A protein surface that mixes exposed aromatic and proline rings with acidic side chains poses a double problem: a binder has to cover the rings with nonpolar groups while leaving the nearby charges access to water or a polar partner. Such was the site on this target, a DinB-like domain-containing protein from Bacteroidota. All structures and outcomes described here were computed, and none was tested experimentally.

Target sequence: MRPLPSDYSPFSETYVSLVETGDIKKMMTDSLPAMSAFLSTITEEKADYAYASGKWTVKQLLQHTIDTEKVFAYRAMCFARGEKQPLPGFDQDDYAAHVDVSGRSLAGLKEEMLLARKLTIMLFEPLSDEALNERGVASDHDVTVLALGYILLGHWRHHESILKGKYGL

Starting minibinder, 77 residues: QKIDYEGKTYTYEELEEALDKAVKIKNKKEKLELADLVGKIAIKARHDAKEPEEKKKAEKLSKFYLERLEEILDLNR

Predicted complex (target, then binder):
């Protein structure tokens, strides 16, 4: 099952488009060993590397993916639980400006990303098809629980592709 | 060919021009409002297209939208 165009903001199309149509729960479960395998290839030598001026370092990028995973999972939880109030947006530029990874190890960031994904898997695993179709408002756009699942998978795939390509990892 | 969306009609060329314009808009709210509108139209067109030629045009527009969206939203930070 795949989200319809009306089930997410067009600004999420980049992420949804990176995910094949399939069983969201199976895709999430399968993502964990793939994510672990890729993260294991990133060495300390690259931890503070940015591929160009003004771009995130590897640690900053990982922190961004952790933060974003938590936001999307939180929204999915709220809407699966029947939340009727609009949820606020989060401004990636503002969050990035306040991110300080100097106290974070690369190993700790890798561990936290895997833990965040494990929690997302646990959130989605018991959800019925009805719960996956629950709809709410976040960042002034309608979004379904199912669409949030596609978005968070695609968001990681987007950044994994950038790490492999532009960062040479 | 034209796309009907919420009582208005658009050509594929108009939508591509609007995306290029959105890239250059300085006011963040105005930029995002235009990109949001074009994105909704592009996604609807791709979803609704039935005939091979229309599918091809809708896919081209969707690819164009995704390329411009990377710049509009600064997705490659």
């Amino acid at each position: 099952m795949r989200p319809l165009p009306s089930d997410y903001s067009p600004f999420s199309e980049t992420y949804v488009s990176l995910v094949e149509t399939g069983d969201i729960k199976k895709m999430m479960t399968d993502s964990l060993p793939a994510m672990s395998a890729f993260l294991s290839t990133i060495t300390e030598e690259k931890a503070d590397y940015a591929y160009a001026s003004g771009k995130w370092t590897v640690k900053q990028l990982l922190q961004h993916t952790i933060d974003t995973e938590k936001v999307f999972a939180y929204r999915a939880m709220c809407f699966a639980r029947g939340e009727k109030q609009p949820l606020p947006g989060f401004d990636q530029d503002d969050y990035a400006a306040h991110v300080d990874v100097s106290g974070r190890s690369l190993a700790g960031l890798k561990e936290e990303m895997l833990l965040a994904r494990k929690l997302t898997i646990m959130l989605f695993e018991p959800l019925s098809d009805e719960a996956l179709n629950e709809r709410g408002v976040a960042s002034d756009h309608d979004v379904t629980v199912l669409a949030l699942g596609y978005i968070l998978l695609g968001h990681w795939r987007h950044h994994e592709s950038i790490l492999k390509g532009k960062y040479g990892l | 060919q034209k796309i009907d969306y919420e009582g208005k009609t658009y050509t594929y060329e108009e939508l591509e021009e609007a995306l290029d314009k959105a890239v250059k808009i300085k006011n963040k709210k105005e930029k995002l409002e235009l990109a949001d509108l074009v994105g909704k139209i592009a996604i609807k067109a791709r979803h609704d297209a039935k005939e091979p030629e229309e599918k091809k045009k809708a896919e081209k527009l969707s690819k164009f939208y995704l390329e411009r969206l990377e710049e509009i939203l600064d997705l490659n930070r």

In the starting model, binder helices 2 and 3 lay against the target's N-terminal region. Binder L32, A35, D36, L69 and L73 surrounded target F11, while binder K40, I43 and Y65 met target P10. The binder's C-terminal tail reached a second patch around target W56. Each trial altered the working design, meaning the best so far, and substitutions were carried forward only when they improved on it.

The first trial introduced D36N/L69F/L73I, and computationally this binder bound far less favorably than the starting design. All three original residues had touched target F11, and binder D36 had also hydrogen-bonded to target H141. The variant could not be placed reliably on the target. Removing a charge while reshaping two leucines may have spoiled the fit around the ring, but no single substitution could be blamed. All were discarded.

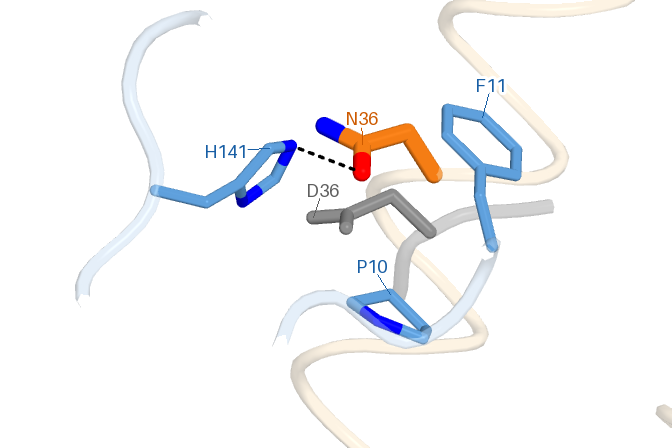
Binder D36N beside target P10, F11 and H141, with the old side chain gray, the new one orange and target residues blue. In every panel, a dashed line is a polar contact in that particular model; the text counts only contacts that most of the models share.

The G39D variant's affinity was estimated to be far lower than that of the working design. Binder G39, in helix 2, had only grazed target P10, and with aspartate no dependable binding arrangement emerged. Glycine probably allowed a close approach that left no room for a charged side chain, so even a residue with little contact could matter. Glycine stayed.

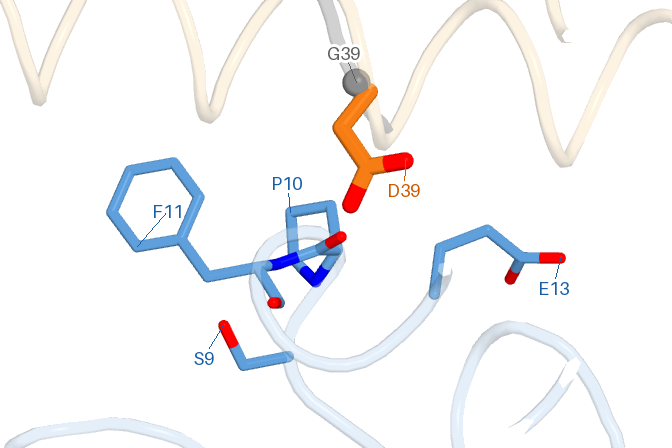
Binder G39D, overlaid on the earlier design's pose, with target S9, P10, F11 and E13.

The pair D36E/H47L was predicted to outperform the working design. In helix 2, binder E36 kept the contact with target F11 and the hydrogen bond to target H141, and now also rested against that histidine. Binder L47 touched target P5, as H47 had. Glutamate's extra methylene plausibly improved the reach without changing the charge, although the two effects were not separated. Both substitutions were carried forward.

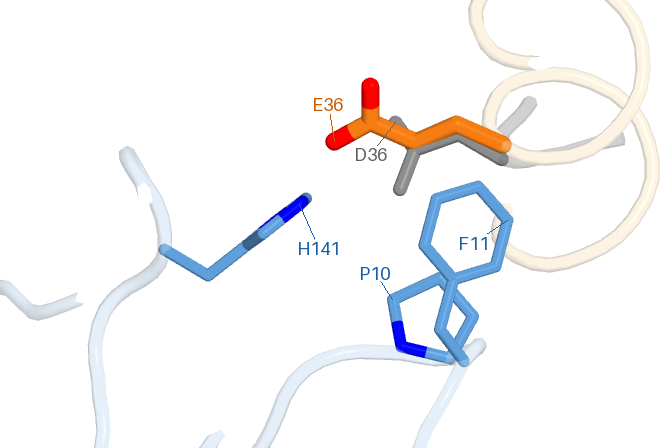
Binder D36E with target P10, F11 and H141.

Next came E16F/I43L/S62H, which raised the modeled affinity. In helix 3, binder S62 had made no lasting contact, whereas H62 lay against target E13 and hydrogen-bonded to it. Binder L43 also reached that glutamate while retaining target P5 and P10, though binder R46 lost its salt bridge to it. Binder position 16, in helix 1, had no persistent contact before or after. Closer packing around target E13 may explain the gain, but the credit belonged to the set, which joined the working design.

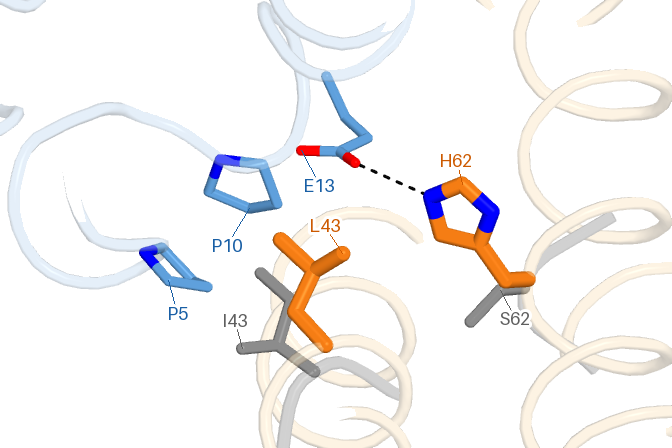
Binder I43L and S62H with target P5, P10 and E13.

When Y65F was weighed against this working design, its predicted binding was worse. Binder Y65, in helix 3, had both covered target P10 and hydrogen-bonded to its backbone. Phenylalanine, lacking the hydroxyl, kept only the packing. Binder K40 and L43 also lost touch with that proline, and L43 with target E13, suggesting that the bond helped seat its neighbors in this design. Tyrosine was retained.

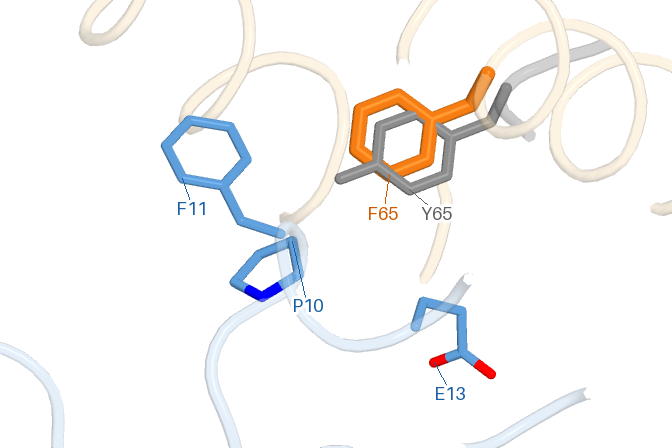
Binder Y65F with target P10, F11 and E13.

In the computation, the binder carrying the reversion L47H bound more favorably than the working design. Binder L47 had by now only a glancing contact with target P5, while histidine lay against both target L4 and P5. Binder L43 gained target Y8, although binder R77 lost a backbone hydrogen bond to target W56. A flat ring apparently suited this edge better than a branched chain, hinting that H47L had been a passenger earlier. The working design now carried E16F/D36E/I43L/S62H.

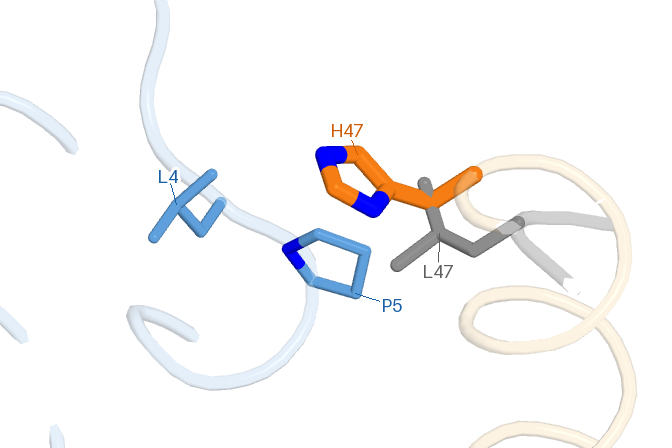
Binder L47H with target L4 and P5.

For H47Y/N76D, estimated affinity was close to that of the working design. Binder Y47 preserved the contacts with target L4 and P5, as another flat ring might. In the tail, binder D76 kept the backbone hydrogen bond to target Y51 and added a salt bridge to target K166. Ion pairs often barely repay the cost of shedding water, which may have applied here. Neither substitution was kept.

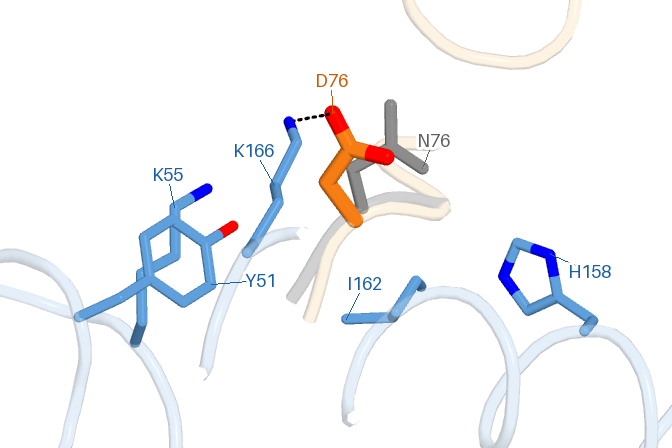
Binder N76D with target Y51, K55, H158, I162 and K166.

Another reversion, L43I, neither raised nor lowered the predicted affinity. Isoleucine still met target P5, P10 and E13 but missed Y8. Binder A35 also parted from target F11, and binder H47 from target L4, so these contacts seemed dispensable. Leucine stayed, though the tie suggested that it had not driven the earlier triple substitution's gain.

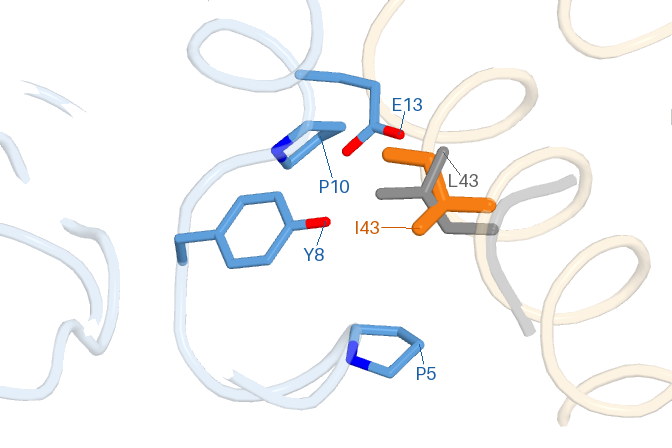
Binder L43I with target P5, Y8, P10 and E13.

Set against the working design, L32I/L75H was judged equivalent in computed binding. Binder I32 took over leucine's contact with target F11. In the tail, binder L75 had touched target T14 and made a backbone hydrogen bond to target H158; histidine bonded to target Q92 instead, and binder N76 lost its bond to target Y51. The tail seemed able to trade partners at little net cost. The pair was not adopted.

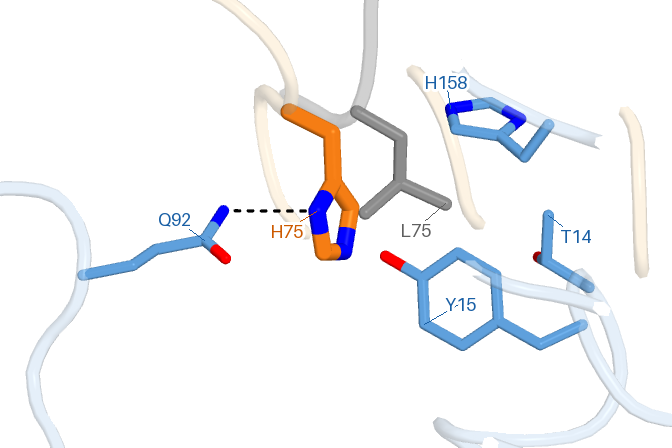
Binder L75H with target T14, Y15, Q92 and H158.

With L43V, the modeled binder bound comparably to the working design. The shorter valine held target P5 and E13 but no longer reached Y8 or P10. Binder H47 lost target L4, while binder R77 regained its backbone bond to target W56. Binder position 43 apparently tolerated a smaller nonpolar group, but without a gain leucine remained.

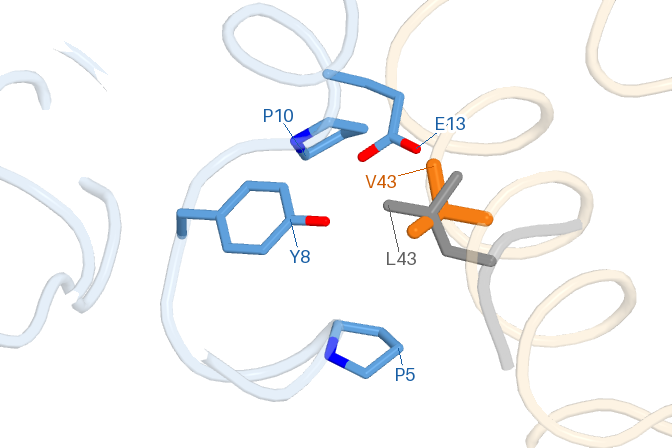
Binder L43V with target P5, Y8, P10 and E13.

The set L43V/Y65P/L75F was predicted to underperform the working design by a wide margin, and was dropped. No trustworthy complex was obtained from which to read new contacts. Since valine had been tolerated alone, suspicion fell mainly on binder P65: proline disrupts helical hydrogen bonding, and it also removed the tyrosine that had engaged target P10. A contribution from the bulkier binder F75, replacing a leucine beside target T14, could not be excluded.

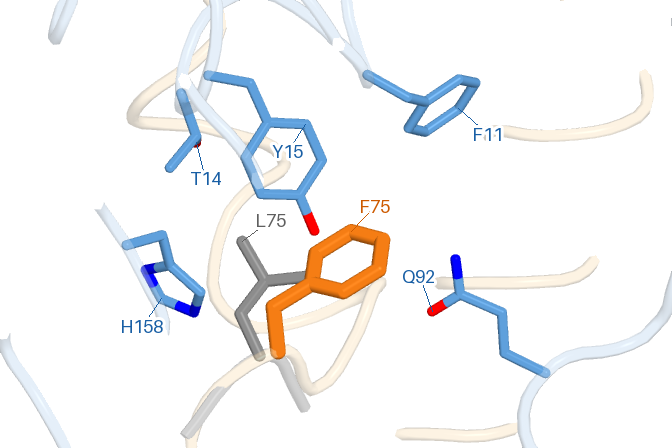
Binder L75F with target F11, T14, Y15, Q92 and H158.

The following trial, H47Q/L69F, lowered the expected affinity and was set aside. Binder Q47 touched target P5 but not L4, and binder F69 met target F11 as leucine had. Binder A35, L43 and Y65 lost their packing against target F11, Y8 and P10 respectively, although the tail gained contacts with target K166 and W56. Either losing the ring at binder position 47 or crowding target F11 could have been responsible.

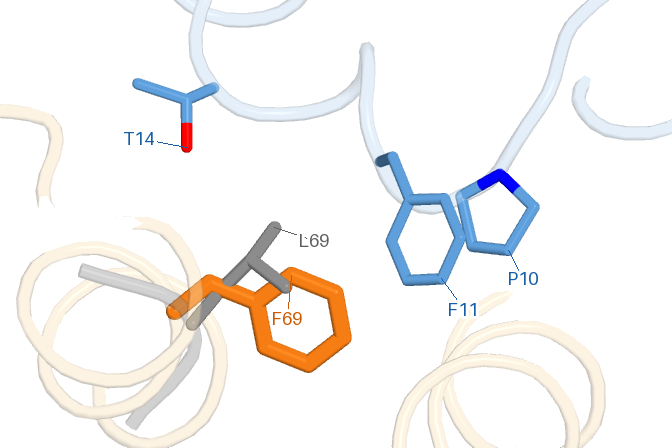
Binder L69F with target P10, F11 and T14.

R77Y was compared with the working design, and its predicted binding came out equivalent. Binder R77 had rested on target W56 and formed a salt bridge with target D93. Tyrosine gave up the bridge, settled among target W56, H158, H159 and I162, and hydrogen-bonded to target H158 and, through its backbone, Y51. Binder N76 picked up target W56 and D93, but binder L73 and L75 lost contacts. Gains and losses presumably canceled, and arginine stayed.

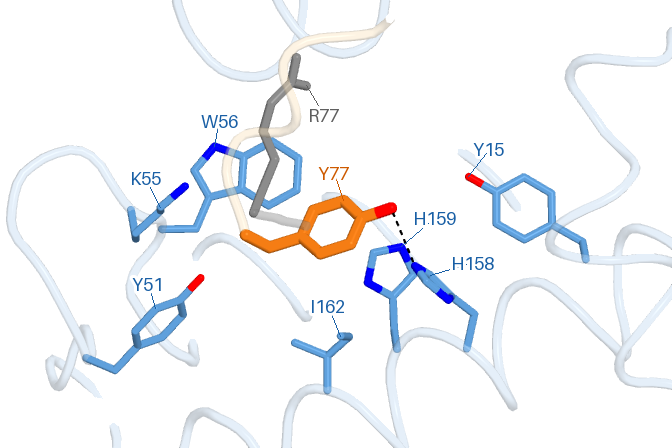
Binder R77Y with target Y15, Y51, K55, W56, H158, H159 and I162.

Computationally, the L43M binder bound about as well as the working design, which was left unchanged. Flexible, nonpolar methionine reproduced leucine's contacts with target P5, Y8, P10 and E13. Binder R77 recovered its backbone bond to target W56, and binder A35 slipped off target F11. Aliphatic character seemed to matter more here than exact shape.

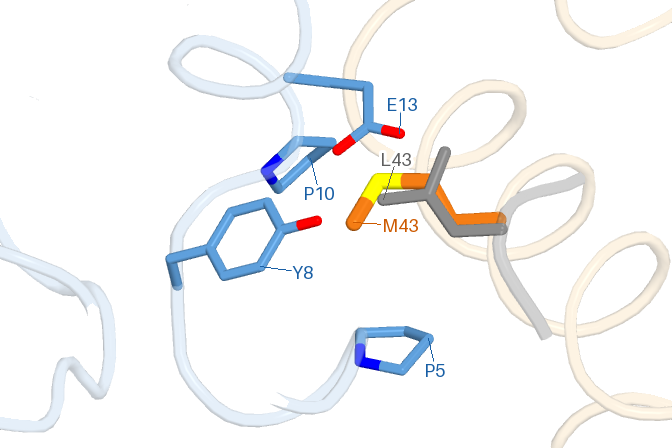
Binder L43M with target P5, Y8, P10 and E13.

The affinity estimated for A35L/R77L was near that of the working design. Binder L35 touched target F11 as alanine had, and binder L77 stayed against target W56 while forfeiting the salt bridge to target D93. Unless the two changes offset each other, neither the added bulk nor the lost charge counted for much. They were not carried forward.

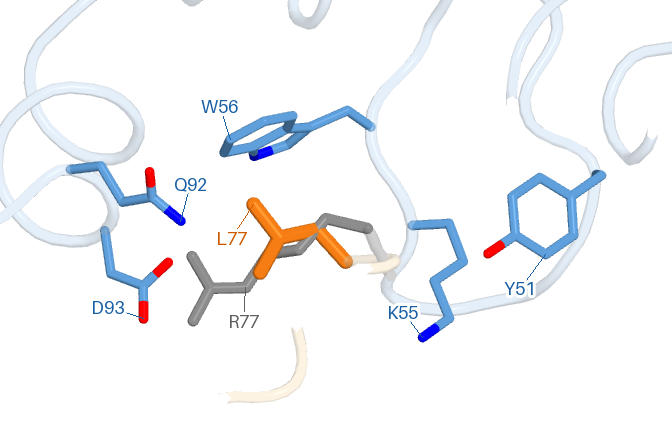
Binder R77L with target Y51, K55, W56, Q92 and D93.

The combination L43Y/L73S/R77Y fell far short of the working design in predicted binding, and was rejected. Its position on the target was too uncertain to assign contacts. R77Y alone had been neutral, which pointed toward the other two. Tyrosine may have been too large at binder position 43, and small, polar serine at binder position 73 may have left target F11 poorly covered.

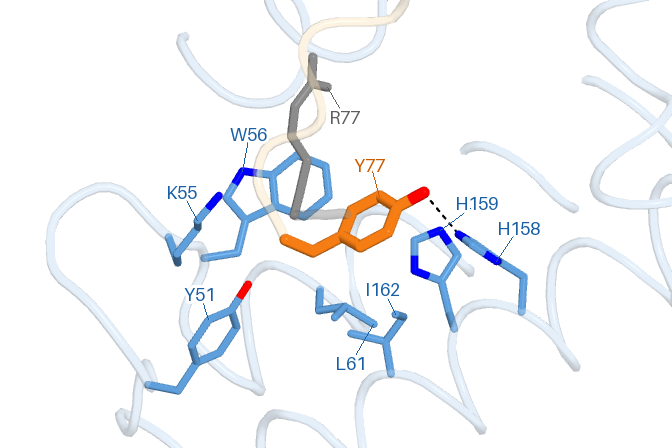
Binder R77Y with target Y51, K55, W56, L61, H158, H159 and I162.

Y65F was then tried again, now alongside binder H47, and left the modeled affinity about where it was. Phenylalanine again lacked the bond to the backbone of target P10, but it touched both target P10 and E13, and its neighbors kept their contacts. The hydroxyl's value thus appeared to depend on the surrounding sequence. Tyrosine was kept.

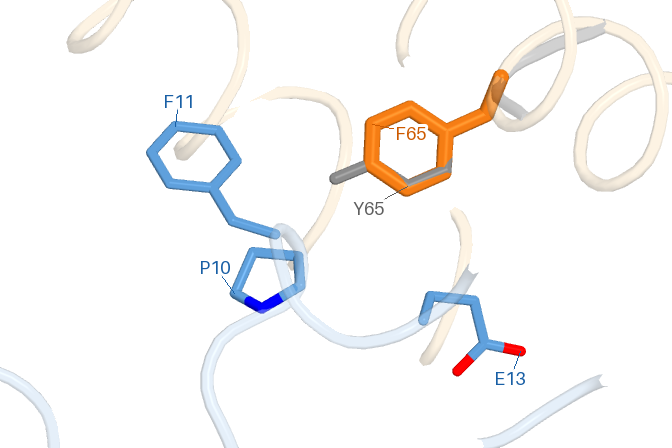
Binder Y65F beside target P10, F11 and E13.

Assessed against the working design, L32Y showed equivalent computed binding and was not adopted. Tyrosine at this helix 2 position lay against target F11, just as leucine and isoleucine had. The position probably had room to spare, and an aromatic partner offered no evident advantage.

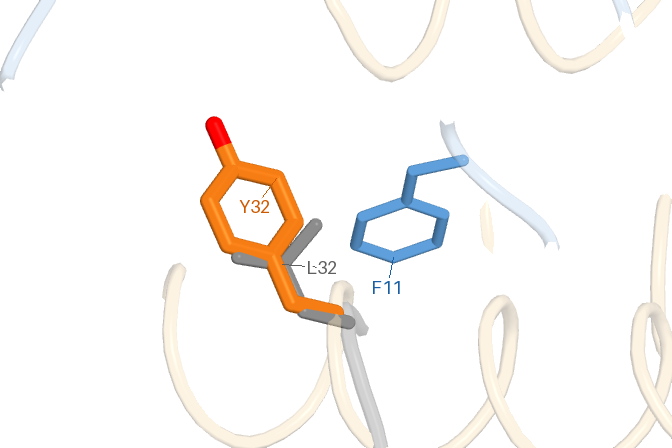
Binder L32Y with target F11.

The best design overall was the one reached in the sixth trial, carrying E16F/D36E/I43L/S62H. Its predicted binding was far better than that of the starting design, and its interface was modeled with confidence.

Final sequence: QKIDYEGKTYTYEELFEALDKAVKIKNKKEKLELAELVGKIALKARHDAKEPEEKKKAEKLHKFYLERLEEILDLNR

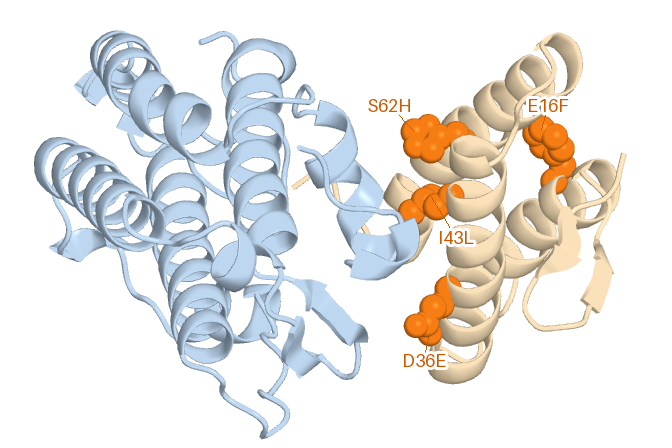
The whole final complex, with the target pale blue, the binder pale orange and side chains that differ from the start as orange spheres.

Taken together, the predictions favored a close, largely nonpolar fit around target P10 and F11. Binder L32, A35, L69 and L73 enclosed the phenylalanine, while binder G39 left room beside the proline and Y65 covered it, with a hydroxyl that helped in one of two backgrounds. Around this center they favored an aliphatic side chain at binder position 43 and a flat ring at 47. Binder E36 and H62 supplied polar partners for target H141 and E13, although each arrived with other substitutions. The tail accepted varied side chains, and extra contacts there brought no predicted gain.

The clearest thing to avoid was aspartate in place of binder G39. Proline at binder position 65, phenylalanine at 69, tyrosine at 43 and replacements of L73 were also suspect, though each appeared only within combinations that the predictions disfavored.